Researcher: How does a nanobody grip strands where greasy side chains lie among charged ones and exposed backbone? That is the problem this PEGA domain-containing protein poses.

The target is: MNKGVTLLLVTGAFIGSMLTEGCTQMPTEKQSVSDMRPQISFKADGNRAQSSRVIVDGLDMGVVSDFIDGKSAVRVLPGTHIVSVISDTGVLLTEKVYLGDGVSRSFIVK

The starting nanobody is: EVQLVESGGGLVQPGGSLRLSCAASGFTFSMAFMSWVRQAPGKGLEWVATILSDGNLIDYVDSVKGRFTISRDNAKKSLYLQMNSLRAEDTAVYYCARGVYKDLPGNYRGQGTLVTVSS

A model of the two together, with the target as the first chain:
């Protein structure tokens, strides 16, 4: 008789462990749809690469270190863009890319 | 919508001077990476000079160094090229451009102003 009661107490602990995960399915909608514009970011090591200027469509957006992948990004309109990175010694990167809504593109600056 | 309008071209003798102007509209000029490019008769486009948004970077093609001076006035949304000691080989249509630096492709260019250096 006492063995059945002990098993129920152990079983109760198992039931509690899995039911709380249902909350993880609720979407965090506000963040995901607030701004759908394409994003541009960079991966860079070293002072030269990080202090270089980010040029998008001929506009100086700031330094590479302001737009590091995973931290911050340049927002642009959907379409084709010319993305360049220019240091005091010359052009480190230039690419003509098409970027659609919701796209994130990261560029490596050596 | 983006407009670049060049002026100040004309006929000048070798050794003479001209000052080109470019009026910009339809974009935030103070952010723009501005340039002069030129096209001599029967030739392709040649990059001449570039000035960064705040004037920190100024660079010239070797053939004009020491003779030409690029400048900008962000309050007036204007780009300038002072051309001194002009030579016959400087004869070209000069264009105001956004986003050109050496081999970098630009994205906007004006209609141009003709400079003729001739005796």
């Amino acid at each position: 008789m006492n063995k059945g009661v002990t098993l129920l107490l152990v079983t109760g602990a198992f039931i509690g462990s899995m039911l709380t995960e249902g909350c993880t399915q609720m979407p965090t909608e506000k963040q995901s749809v607030s701004d759908m514009r394409p994003q541009i970011s960079f991966k860079a090591d070293g002072n030269r690469a990080q202090s270089s200027r980010v040029i998008v469509d001929g506009l100086d957006m700031g330094v590479v270190s302001d737009f590091i992948d995973g931290k911050s990004a340049v927002r642009v309109l959907p379409g084709t863009h010319i993305v360049s990175v220019i240091s005091d010694t010359g052009v480190l990167l230039t690419e003509k890319v098409y970027l659609g809504d919701g796209v994130s593109r990261s560029f490596i600056v050596k | 919508e983006v407009q670049l309008v060049e002026s100040g071209g004309g006929l000048v003798q070798p050794g003479g001077s001209l000052r080109l102007s470019c009026a910009a509209s339809g974009f935030t000029f103070s952010m723009a990476f501005m340039s002069w490019v030129r096209q001599a008769p029967g030739k392709g486009l040649e990059w001449v000079a570039t000035i960064l948004s705040d004037g920190n970077l100024i660079d010239y093609v070797d053939s004009v160094k020491g003779r030409f001076t690029i400048s900008r006035d962000n309050a007036k949304k204007s780009l300038y090229l002072q051309m001194n000691s002009l030579r016959a080989e400087d004869t070209a249509v000069y264009y105001c451009a956004r986003g050109v630096y050496k081999d970098l492709p630009g994205n906007y260019r004006g209609q141009g102003t003709l400079v003729t250096v001739s005796s």

Modeller: All structures and binding effects here are computed predictions, not measurements. Numbering is sequential along each chain. In the binder's CDR1 loop, M31 and F33 pair backbones with target D60 and G58. In CDR2, S53 hydrogen-bonds to target D60. In CDR3, R98 and N107 bond to the backbone of target D57, while Y101 and L104 cover target I86 and V91. Each round makes swaps in the running best, initially this binder.

Researcher: What would you anticipate from M31->R with N107->D?

Modeller: A predicted decline. M31 lies against target L59 and M61, and N107 against target D57, but the variant cannot be placed reliably. Aspartate might repel target D57, though this round cannot separate the swaps.

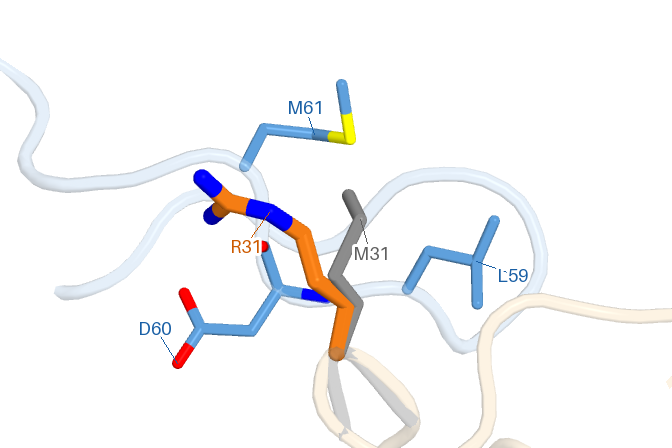
M31->R overlaid on the earlier pose, with the old side chain gray, the new orange, and target L59, D60 and M61 blue. Each close-up shows one of several predicted models, with close polar atoms joined by dashes; the discussion ignores those that don't recur across predictions.

Researcher: Is binding lower or higher after P105->N and N107->K?

Modeller: Neither; it is predicted to be essentially the same. Position 105 still grazes target I82, while K107 loses the bond to target D57. The binder shifts, and L104 leaves target I86 and V91. The contacts don't explain why this costs so little.

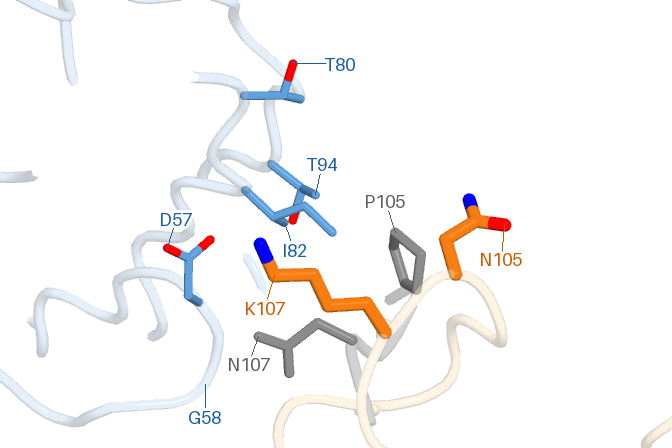
P105->N and N107->K beside target D57, T80, I82 and T94.

Researcher: In your opinion, do M31->R and L104->N push affinity up or down?

Modeller: Down, in the model, with no dependable pose. L104 rests on target I86, V91 and T94, a largely nonpolar patch that may suit asparagine poorly, though R31 could contribute.

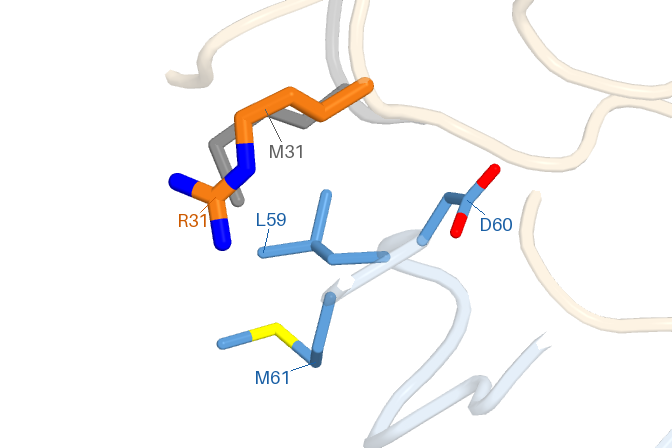
M31->R beside target L59, D60 and M61.

Researcher: Judge L52->I: does binding drop?

Modeller: No, predicted binding holds steady. Isoleucine settles against target R53 and I55, which leucine only brushes, but the binder shifts and its M31 leaves target M61. Gain and loss may cancel, and the swap is not kept.

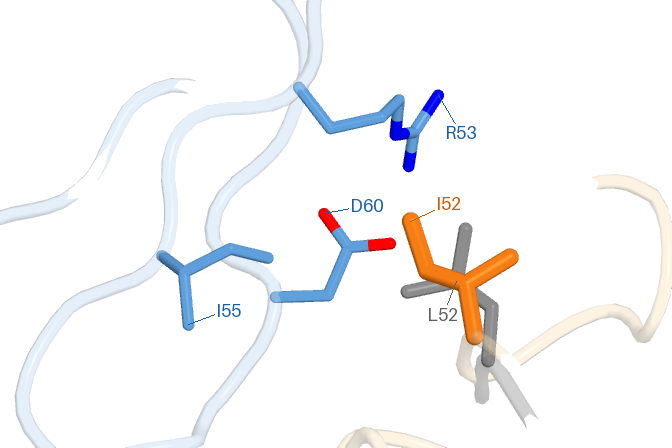
L52->I beside target R53, I55 and D60.

Researcher: What outcome would you expect from A32->T?

Modeller: A computed decline. Alanine lightly touches target G58 and L59, and the variant's placement is uncertain. A branched side chain may disturb the backbone pairing on either side.

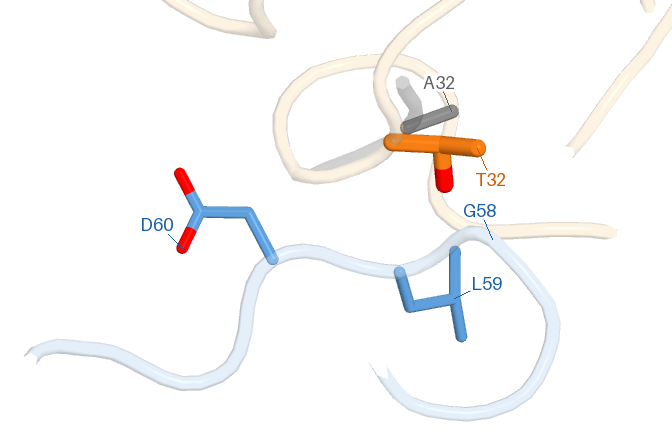
A32->T overlaid on the earlier pose, with target G58, L59 and D60.

Researcher: Is binding weaker or stronger with M31->R and N107->L?

Modeller: About the same, by prediction, so the start remains the running best. R31 gives up packing against target L59 and M61 but adds hydrogen bonding to target D60's backbone. L107 trades its backbone bond for contact with target I82, and in the shifted pose L104 leaves target I86.

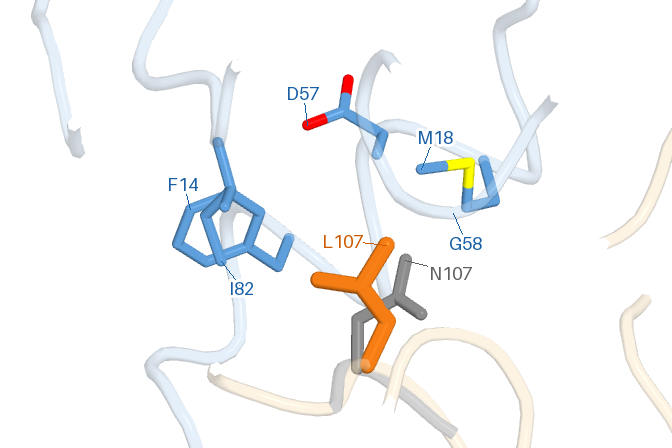
N107->L near target D57, G58 and I82, with the old binder overlaid on the new pose.

Researcher: Which way does R98->S move affinity?

Modeller: Down, as modelled. Arginine stretches across target G58 and L59 and bonds to target D57's backbone. Serine is probably too short for either job, although no trustworthy pose shows this.

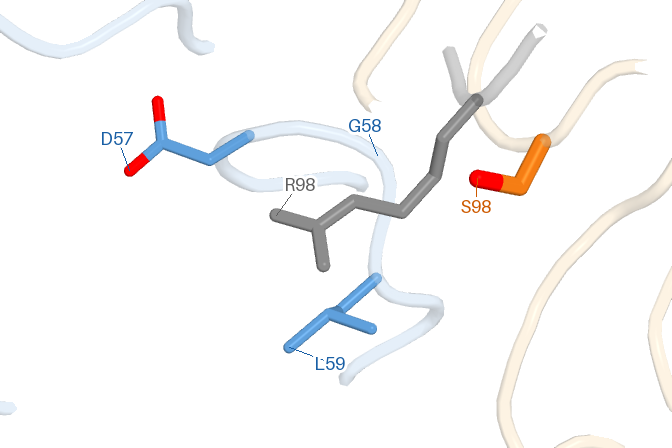
R98->S beside target D57, G58 and L59.

Researcher: Consider L104->V with P105->E: does binding fall?

Modeller: No, it is predicted to climb, and this becomes the running best. The binder shifts, and V104 keeps target V91 and T94 while releasing I86. Where proline only skims the surface, E105 lies against target I82 and forms a salt bridge with target K96. That charge pairing plausibly helps, but neither swap is tested alone.

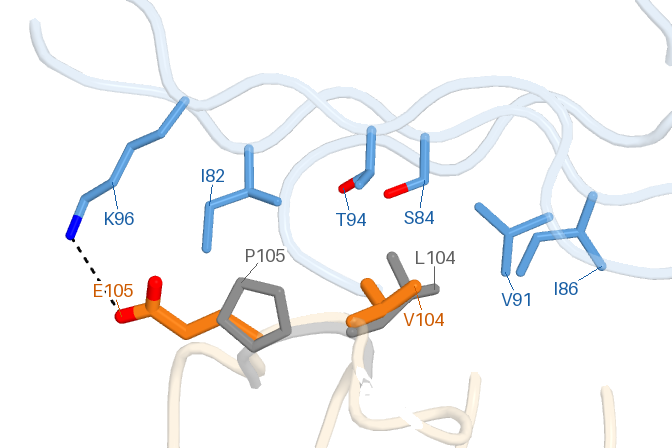
L104->V and P105->E beside target I82, I86, V91, T94 and K96.

Researcher: What do you anticipate from M31->R with V104->L?

Modeller: A decline in predicted binding. R31 again exchanges nonpolar packing for bonding to target D60. Leucine loses valine's hold on target V91 and T94, and E105 slips off target I82. The shorter valine may fit better alongside E105.

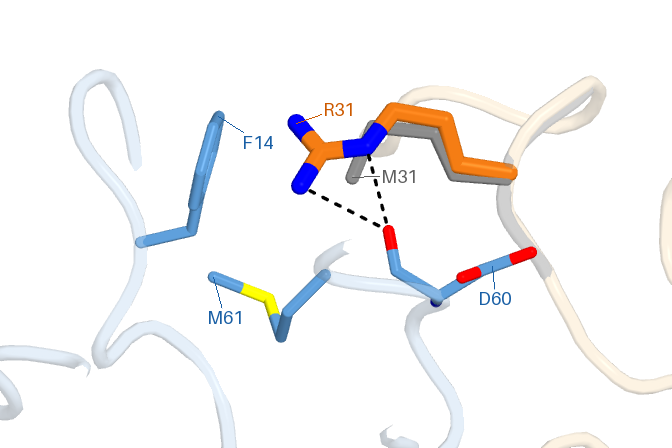
M31->R near target F14, D60 and M61, with the old binder overlaid on the new pose.

Researcher: Does L52->Y leave binding lower or higher?

Modeller: Far lower, the model predicts, and no clear pose emerges. Leucine sits at the fringe of target R53, I55 and D60, where there may be room for isoleucine but not an aromatic ring.

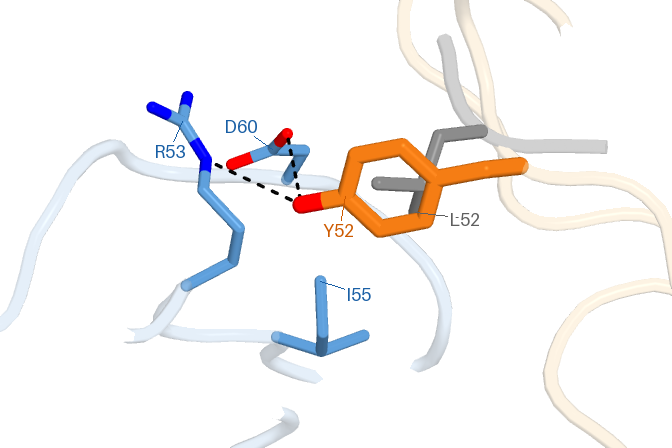
L52->Y beside target R53, I55 and D60.

Researcher: What is your view of F33->N with V104->Y: affinity up or down?

Modeller: Sharply down in the prediction, with the placement unresolved. F33 covers target I55, G58 and I86, and V104 meets target V91 and T94. Asparagine may strip away nonpolar cover, tyrosine may crowd its patch, or both.

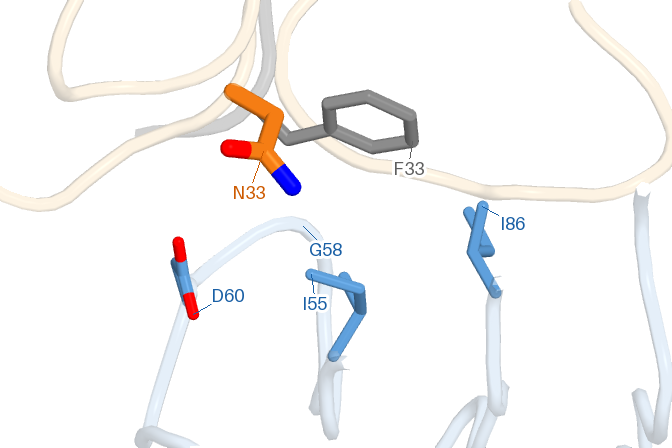
F33->N overlaid on the earlier pose, with target I55, G58, D60 and I86.

Researcher: Judge N56->S with N107->D: does binding drop?

Modeller: Yes, predicted binding drops. S56 edges toward target R53, which gains a salt bridge with binder D54. However, D107 loses the backbone bond to target D57, and E105 loses its packing against target I82.

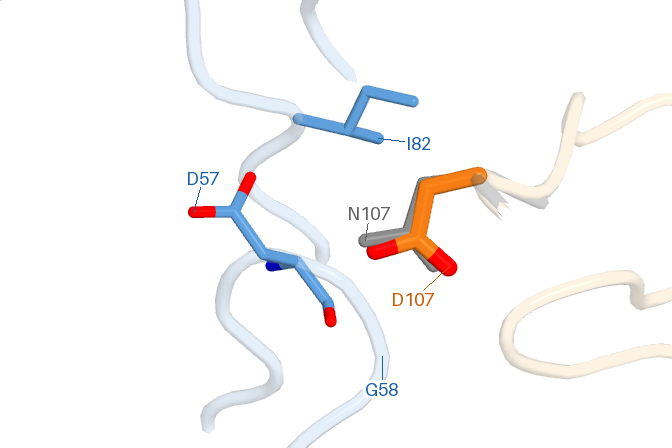
N107->D beside target D57, G58 and I82.

Researcher: What would you expect from N56->S alone?

Modeller: A predicted improvement, carried into the running best. Asparagine has no lasting contact, whereas serine hydrogen-bonds to target R53, and the salt bridge from binder D54 appears again. This implicates D107 in the previous round, perhaps through repulsion from target D57.

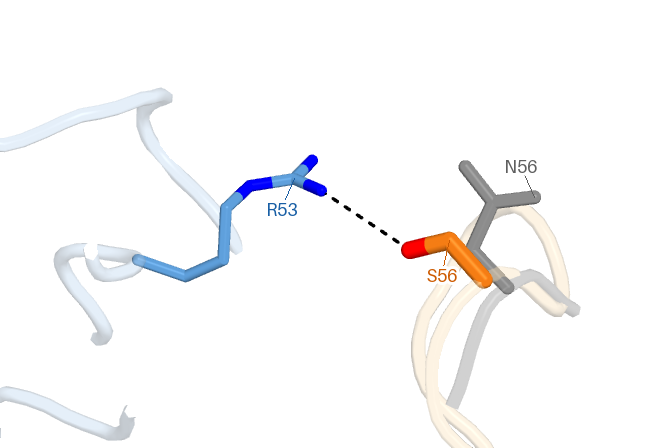
N56->S beside target R53.

Researcher: Is binding lower or higher after G106->A?

Modeller: Lower, as computed. Glycine's faint contact with target I82 disappears, and V104 comes away from target V91. The loop may need glycine's backbone freedom to seat its neighbours.

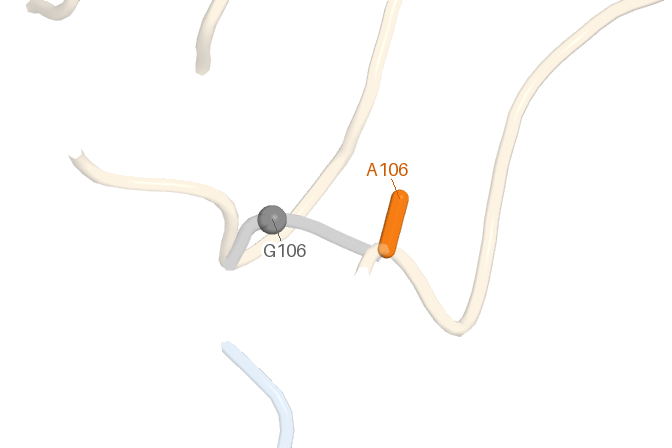
Close-up of G106->A in the binder.

Researcher: Would you say M31->R with F33->L pushes affinity up or down?

Modeller: Up, by prediction, and both join the running best. Backbone pairing with target D60 and G58 persists. L33 keeps target I55 but not I86, and binder S53 loses packing against target D60. These contacts don't explain the gain, and neither swap can take sole credit.

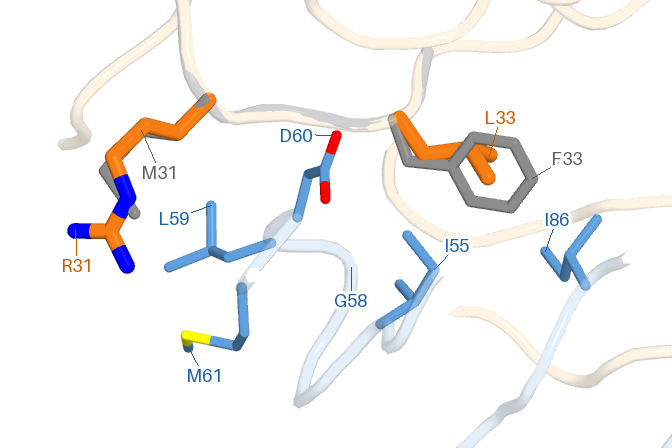
M31->R and F33->L beside target I55, G58, D60 and I86.

Researcher: Assess G99->P: does binding fall?

Modeller: Yes, modelled binding falls steeply. Glycine just reaches target G58, and the variant finds no convincing pose. Proline's rigid ring may distort the loop beside binder R98.

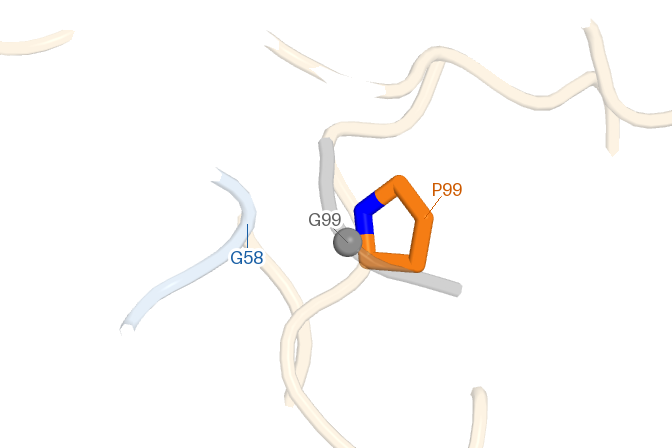
G99->P overlaid on the earlier pose, with target G58.

Researcher: What outcome do you anticipate for V104->L with N107->L?

Modeller: A large predicted decline. Position 104 loses target V91 and T94, and position 107 loses target D57. Binder R31 gains bonding to target D60 and binder L57 meets target D88, apparently too little to offset a loosened CDR3.

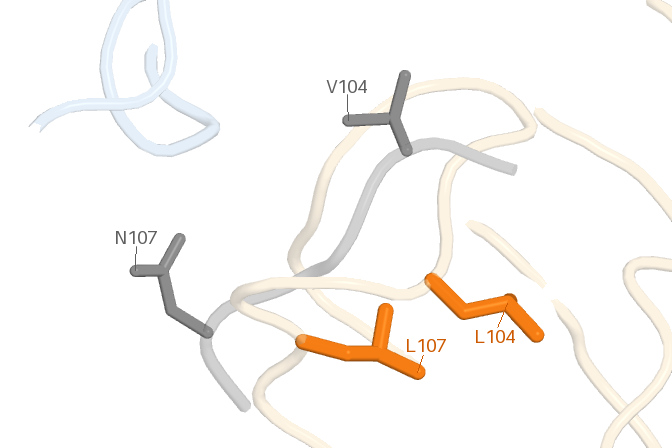
V104->L and N107->L, with the old binder overlaid on the new pose.

Researcher: Which design ranks highest overall?

Modeller: The one carrying M31->R, F33->L, N56->S, L104->V and P105->E. It has a confidently modelled interface and is predicted to bind far better than the start: EVQLVESGGGLVQPGGSLRLSCAASGFTFSRALMSWVRQAPGKGLEWVATILSDGSLIDYVDSVKGRFTISRDNAKKSLYLQMNSLRAEDTAVYYCARGVYKDVEGNYRGQGTLVTVSS

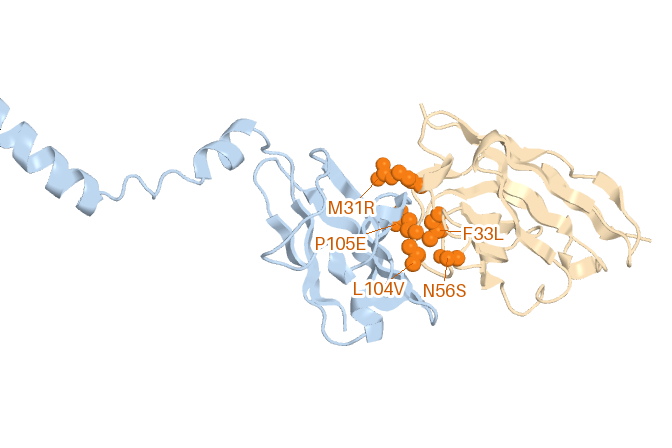
The final complex, with the target pale blue, the binder pale orange and side chains that differ from the start as orange spheres.

Researcher: So what does this target want from a binder?

Modeller: The predictions favor backbone pairing from binder positions 31 and 33 to target D60 and G58, with a nonpolar side chain at 33 over target I55. In CDR2, they favor serine at 56 and aspartate at 54 facing target R53, with binder S53 bonding to target D60. In CDR3, they favor a long arginine at 98 reaching target D57's backbone, Y101 and a compact V104 on the patch around target V91, and glutamate at 105 near target K96.

They disfavor threonine at binder position 32, tyrosine at 52, serine at 98, aspartate at 107, and replacing G99 with proline or G106 with alanine. Asparagine at 33 or 104, tyrosine at 104, and leucine at 104 alongside E105 also look best avoided, though that evidence comes only from paired swaps.